The target was a glutaredoxin family protein from a Chloroflexota bacterium.

Target sequence: MSYGGAVRPSYPTRAGGAVTQQPPERRVVLYERADCHLCDEVRVLLDRVVGPSAYEHIDVDSDDALIVRYGFRVPVISLDGVDRLEAPMTESEVRSLLA

Starting minibinder: NNLESIKIILTEREGDIYIFVVIIKADGNIYLFQVEYRDGDIEILYVASPKDVAERIDFFENRKPEVLEAIKKEVQ

Here is the predicted structure of the unmutated complex.
Amino acid sequence: MSYGGAVRPSYPTRAGGAVTQQPPERRVVLYERADCHLCDEVRVLLDRVVGPSAYEHIDVDSDDALIVRYGFRVPVISLDGVDRLEAPMTESEVRSLLA
Amino acid sequence: NNLESIKIILTEREGDIYIFVVIIKADGNIYLFQVEYRDGDIEILYVASPKDVAERIDFFENRKPEVLEAIKKEVQ
Repeated sequence: MSYGGAVRPSYPTRAGGAVTQQPPERRVVLYERADCHLCDEVRVLLDRVVGPSAYEHIDVDSDDALIVRYGFRVPVISLDGVDRLEAPMTESEVRSLLA
Repeated sequence: NNLESIKIILTEREGDIYIFVVIIKADGNIYLFQVEYRDGDIEILYVASPKDVAERIDFFENRKPEVLEAIKKEVQ
């Protein structure tokens, strides 16, 4: 491949436009729990802003370490392993973070 | 009522005041509390539940001797 022999081409090619779909290293995680109205609201926001396939759902009650870290804070949006937003949050804040 | 586990995790300490996260698993449910330990006793600071807060407080009060005993061992 003429783009330097790397396993993948560089971003972007000179042709413009999107070279690849969403980079795999951007990880958007919604930490949530079942039966949580605020979590439902944030899910609607995330679906609207980034799409339902563009983020992970983690049920914090599935693991004691998650319960300790997030159990009093859900819903929490994390980006690349860093907690960025907690409720209450607005669609504008979510778009500023992720759009 | 089938108690599965009580876990306590120290999260903050200032002098004689300790703040714990208390995780109680019973009957397939998870009960999560933030408690303050001071002067040999504990007090709920926060209950992690958007629903059933009164039921969860009642649950905690029924288990309080067990929770307090576990915390005293940890502070020991």

The site comprised the target's loop from Arg33 to Cys36, nearby His37 and Asp40, and a largely helical stretch from Asp61 to Val74 that mixed acidic and hydrophobic side chains. The 76-residue binder faced it with four strands and a loop. All structures and binding effects were computed and would need experimental confirmation.

The first trial changed Tyr46 to Lys on the binder's fourth strand, and the model suggested higher affinity than before. Both side chains lay against target Phe72, so the contacts did not explain the gain. Lys46 was carried forward.

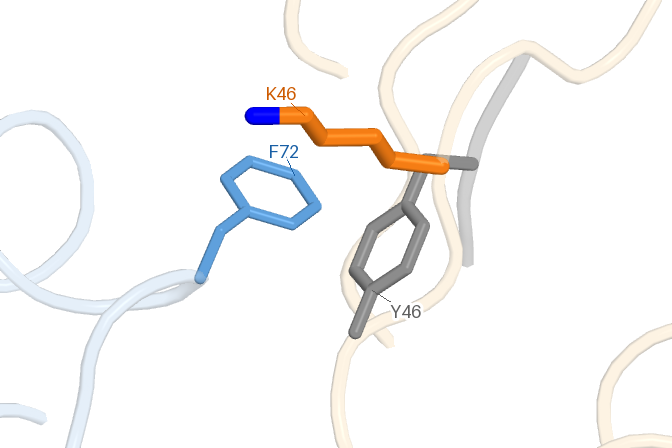
Tyr46 to Lys beside target Phe72, with the old side chain in gray, the new in orange and the target in blue. In every panel, a dashed line is a polar contact in that particular model; a bond that most other predictions lack is treated as absent in the text.

For Ile30 to His with Leu32 to Trp, both on the third strand, the computed verdict was greatly reduced binding. Ile30 had touched target Asp61, while Leu32 had rested on target Ile67, Gly71 and Phe72. No reliable complex emerged, possibly because tryptophan was too bulky, although neither mutation was tested alone.

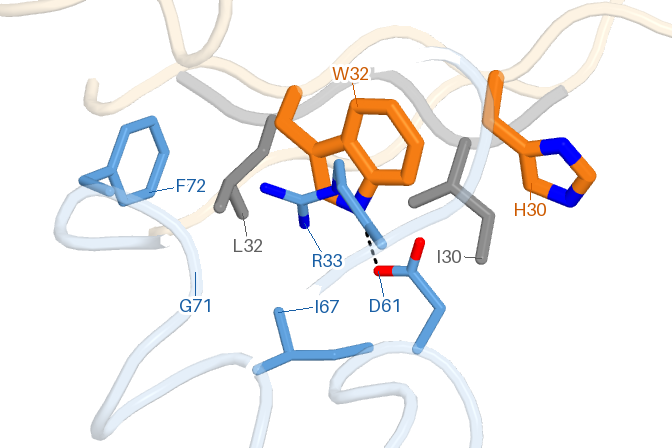
Ile30 to His and Leu32 to Trp, with target Arg33, Asp61, Ile67, Gly71 and Phe72.

With Gln34 to Tyr, on the same strand, predicted affinity fell below that of the best design so far. Both residues contacted target Phe72, so offering it an aromatic partner brought no apparent advantage.

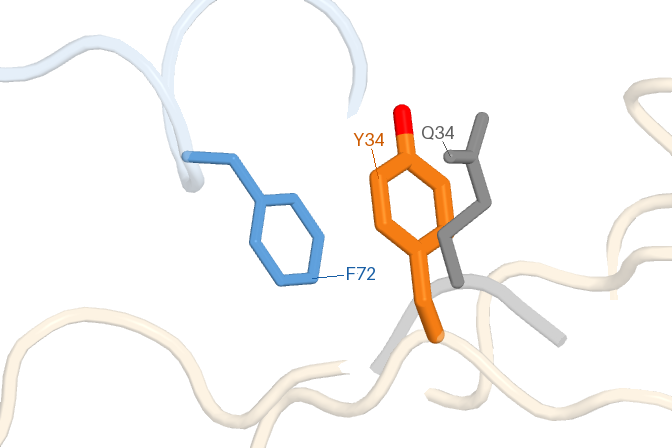
Gln34 to Tyr beside target Phe72.

Carrying Gln34 to Val, the binder was expected to attach less firmly. Valine still met target Phe72, but binder Lys7 stopped packing against target Asp64. Together with the tyrosine result, this suggested that a flexible, polar side chain suited the position.

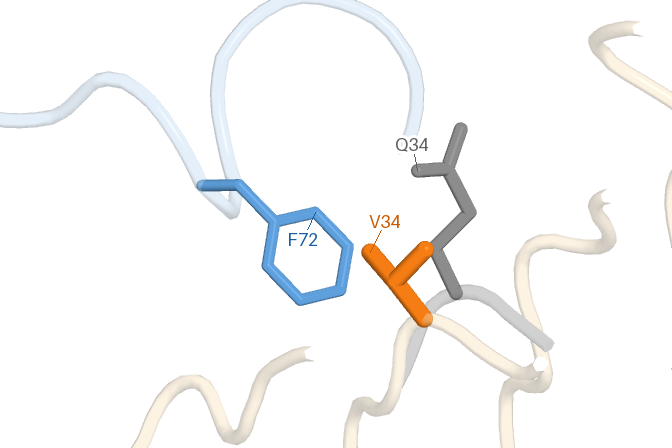
Gln34 to Val beside target Phe72.

Ala48 to Leu, in the binder's loop, left modelled affinity far lower. Alanine had sat against target Phe72, whereas the variant could not be placed with confidence, suggesting little room for a larger residue.

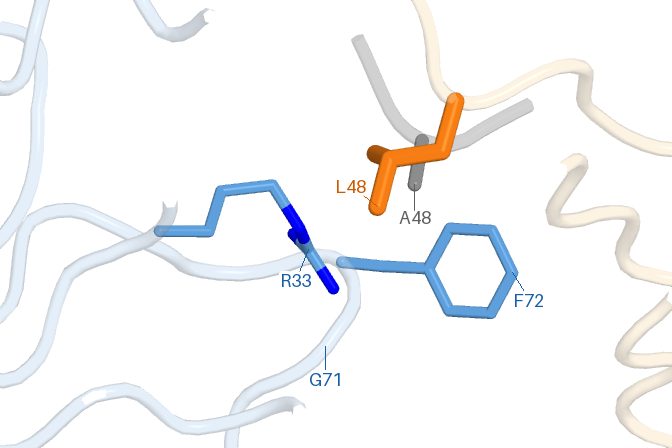
Ala48 to Leu, with target Arg33, Gly71 and Phe72.

The verdict on Lys51 to Ser, in the same loop, was essentially unchanged predicted binding. Lysine had hydrogen-bonded to and leaned on target His37, while serine made no persistent contact, so those interactions seemed to contribute little. Lys51 was retained.

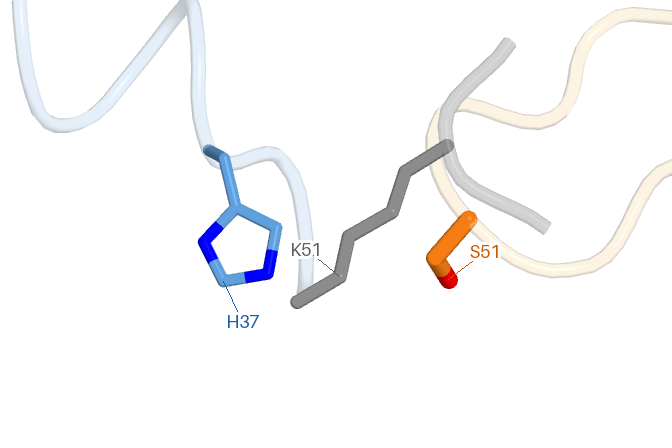
Lys51 to Ser near target His37.

With Leu32 to Met, computed affinity dropped sharply. Leucine's fit against target Ile67, Gly71 and Phe72 gave way to an uncertain binding mode. Since methionine is also hydrophobic and similar in size, leucine's branched shape probably mattered.

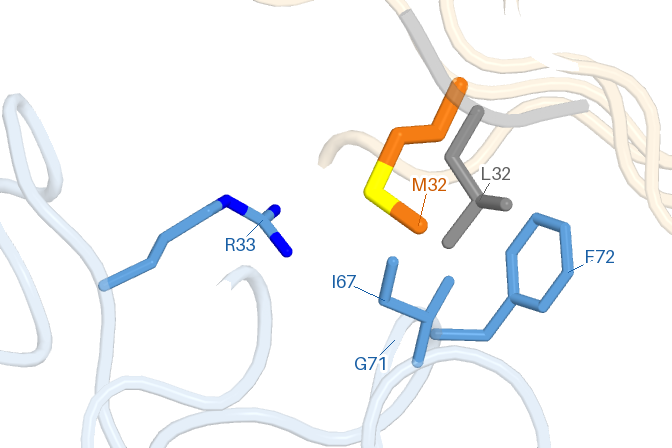
Leu32 to Met, with target Arg33, Ile67, Gly71 and Phe72.

Carrying Val21 to Phe on the second strand and Ala48 to His, the binder was predicted to attach far less firmly. Both original residues had touched target Phe72, and no dependable arrangement remained. The two new rings may have crowded it, but their effects were not separated.

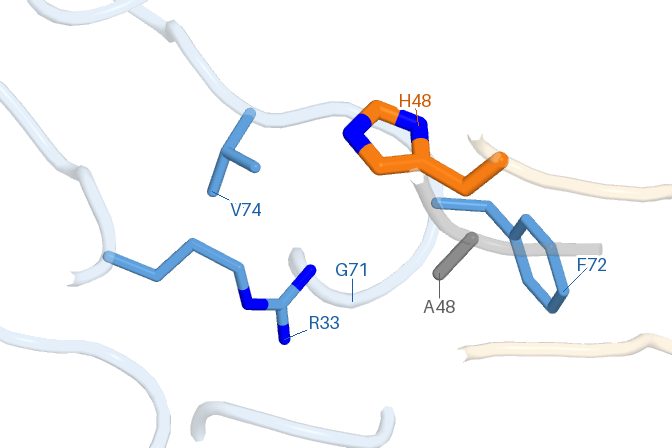
Ala48 to His, with target Arg33, Gly71, Phe72 and Val74.

The model suggested that Phe33 to Tyr, on the binder's third strand, raised affinity. Either ring only grazed target Phe72, but the binder's loop gained backbone hydrogen bonds from Ala48 to target Arg33 and from Lys51 to target Asp35, and its Ser49 met target Cys36. The added hydroxyl may therefore have acted indirectly, by altering how the loop was seated. Tyr33 was kept.

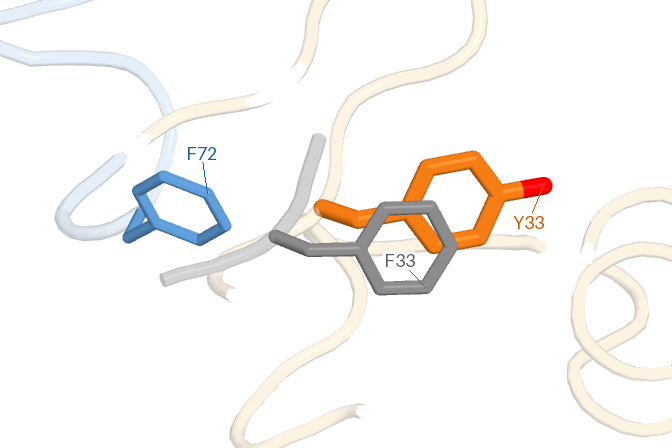
Phe33 to Tyr near target Phe72.

For Leu32 to Tyr, the computed verdict was much weaker binding. Tyrosine retained contact with target Ile67 and Phe72 and hydrogen-bonded to Asp61, but lost Gly71. Binder Ser49 also left target Cys36, and binder Lys51 lost its packing and backbone hydrogen bond with target Asp35. Accommodating the ring apparently cost more than the new bond returned.

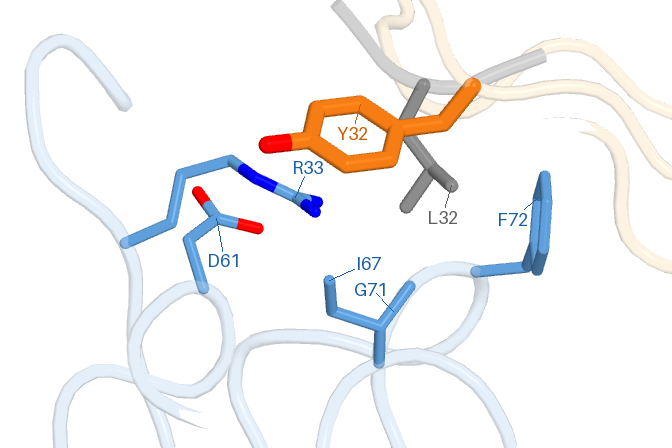
Leu32 to Tyr, with target Arg33, Asp61, Ile67, Gly71 and Phe72.

With Ile23 to Val on the second strand and Lys51 to Gly, predicted affinity diminished. Valine still reached target Ile67. Lys51, however, had by now engaged target Ala34 through His37 and formed a salt bridge with Asp40, none of which glycine preserved. Binder Leu32, Ala48 and Ser49 also lost contacts, while Ile9 and Thr11 gained some. Release of the loop was a plausible cause, though not an isolated one.

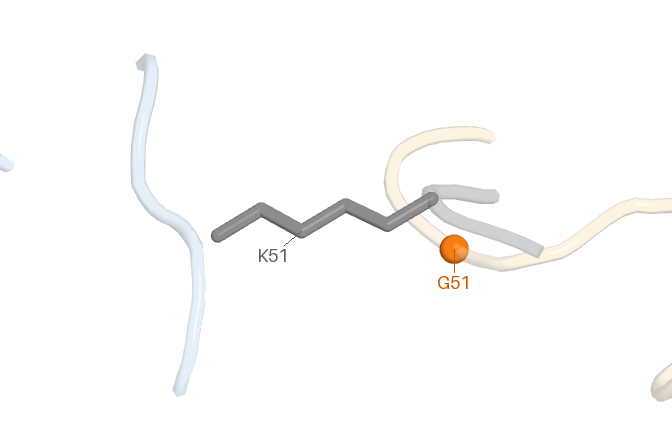
Lys51 to Gly, with the old binder laid onto the new pose and no target residue close enough to draw.

Carrying Lys25 to Arg on the second strand and Ile30 to Val, the binder was expected to attach more firmly. Lys25 had lacked a stable contact in the best design so far, whereas arginine formed a salt bridge with target Asp64 and a hydrogen bond to the backbone of target Asp61, as suits a guanidinium group with several donors. Val30 preserved the packing against Asp61 and a backbone hydrogen bond to target Arg33, which binder Leu32 now also touched. Both mutations were carried forward, and neither could be credited alone.

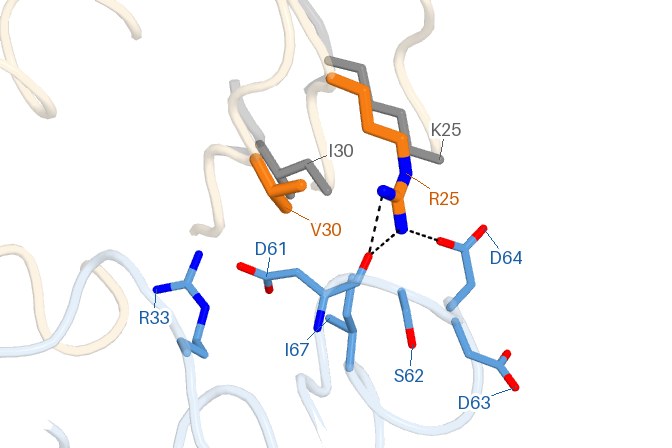
Lys25 to Arg and Ile30 to Val, with target Arg33, Asp61 through Asp64, and Ile67.

Ala48 to Gly left modelled affinity about where it was. Glycine gave up the contact with target Phe72 but kept the backbone hydrogen bond to target Arg33, implying that the methyl group was dispensable. Ala48 stayed in place.

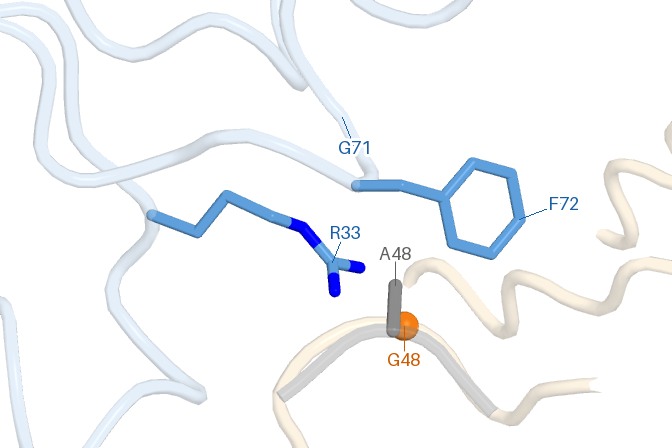
Ala48 to Gly, with target Arg33, Gly71 and Phe72.

The verdict on Ile23 to Met with Leu32 to Trp was a large loss of predicted binding. Ile23 had lain against target Asp64 and Ile67, and Leu32 against target Arg33, Ile67, Gly71 and Phe72. The variant yielded no credible complex, consistent with the earlier replacements of Leu32, although Met23 may have contributed.

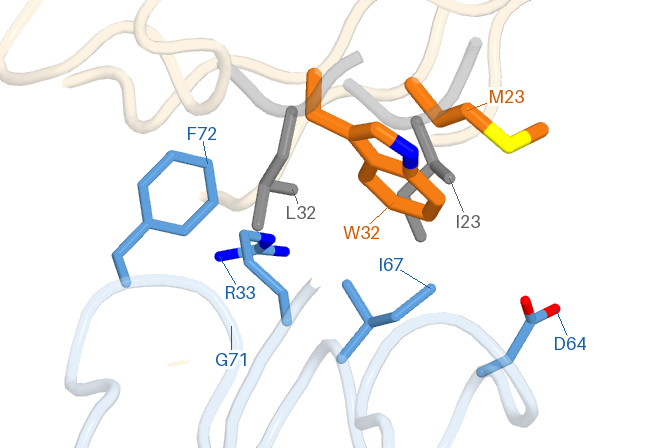
Ile23 to Met and Leu32 to Trp, with target Arg33, Asp64, Ile67, Gly71 and Phe72.

With Val30 to Ile and Lys46 to Ile, computed affinity fell far below that of the best design so far. The new residues still touched target Asp61 and Phe72, respectively, but position 30 lost its backbone hydrogen bond to target Arg33. Binder Leu32 also parted from that arginine, and binder Ile23 from target Asp64. Either mutation could have shifted the strands.

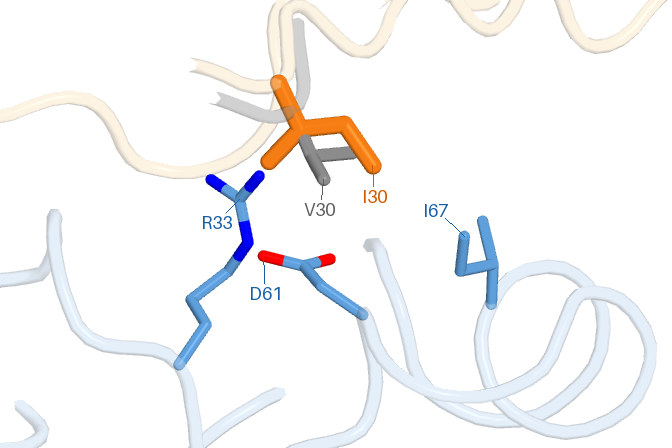
Val30 to Ile, with target Arg33, Asp61 and Ile67.

Carrying Gln34 to Glu and, in the loop, Pro50 to Ile, the binder was predicted to attach less firmly. Glutamate remained against target Phe72, and isoleucine settled on target Asp35, which proline had only brushed. However, binder Leu32 and Ala48 lost their links to target Arg33, and Ser49 its contact with target Cys36. The added charge or the loss of proline's rigidity may have been responsible.

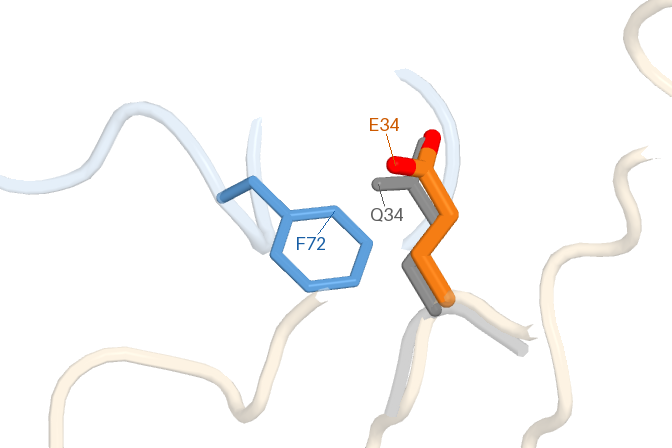
Gln34 to Glu beside target Phe72.

The model suggested that Ala48 to Pro with Lys51 to Ser lowered affinity. Proline, which has no backbone amide hydrogen, still touched target Phe72 but lost the hydrogen bond to target Arg33, and serine kept none of lysine's contacts. Binder Pro50 reached target Leu38, but binder Val30, Leu32 and Ser49 disengaged from the target's loop. The earlier neutral result for Ser51 predated lysine's wider network, so proline alone could not be blamed.

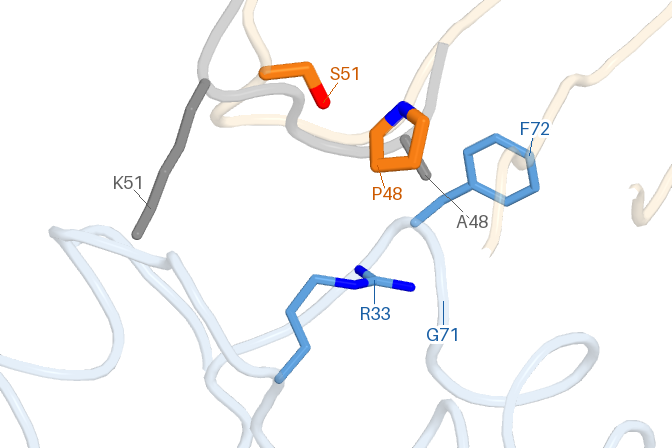
Ala48 to Pro and Lys51 to Ser near target Arg33, Gly71 and Phe72, with the old binder laid onto the new pose.

The best design overall combined Lys25 to Arg, Ile30 to Val, Phe33 to Tyr and Tyr46 to Lys. It had a confidently modelled interface and was predicted to bind far better than the starting design.

Final sequence: NNLESIKIILTEREGDIYIFVVIIRADGNVYLYQVEYRDGDIEILKVASPKDVAERIDFFENRKPEVLEAIKKEVQ

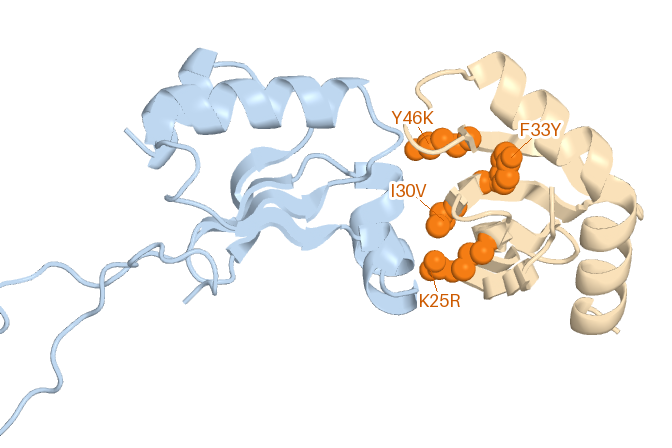
The final complex, with the target in pale blue, the binder in pale orange and the side chains that differ from the start as orange spheres.

The predictions favored a closely fitted hydrophobic center, with binder Leu32, supported by Ile9, Val21 and Ile23, covering target Ile67, Val68, Gly71 and Phe72. Around that phenylalanine, they preferred glutamine at binder position 34, lysine at 46 and a small residue, alanine or glycine, at 48. At the acidic edges, they favored basic side chains: Arg25, introduced with Val30, facing target Asp61 and Asp64, and probably Lys51 facing target Asp40. Tyrosine was preferred at binder position 33, where it accompanied additional backbone hydrogen bonds to the target's loop. The predictions disfavored replacing Leu32 with methionine or an aromatic residue, placing bulk at position 48, and combinations that loosened the hold on target Arg33 through Cys36.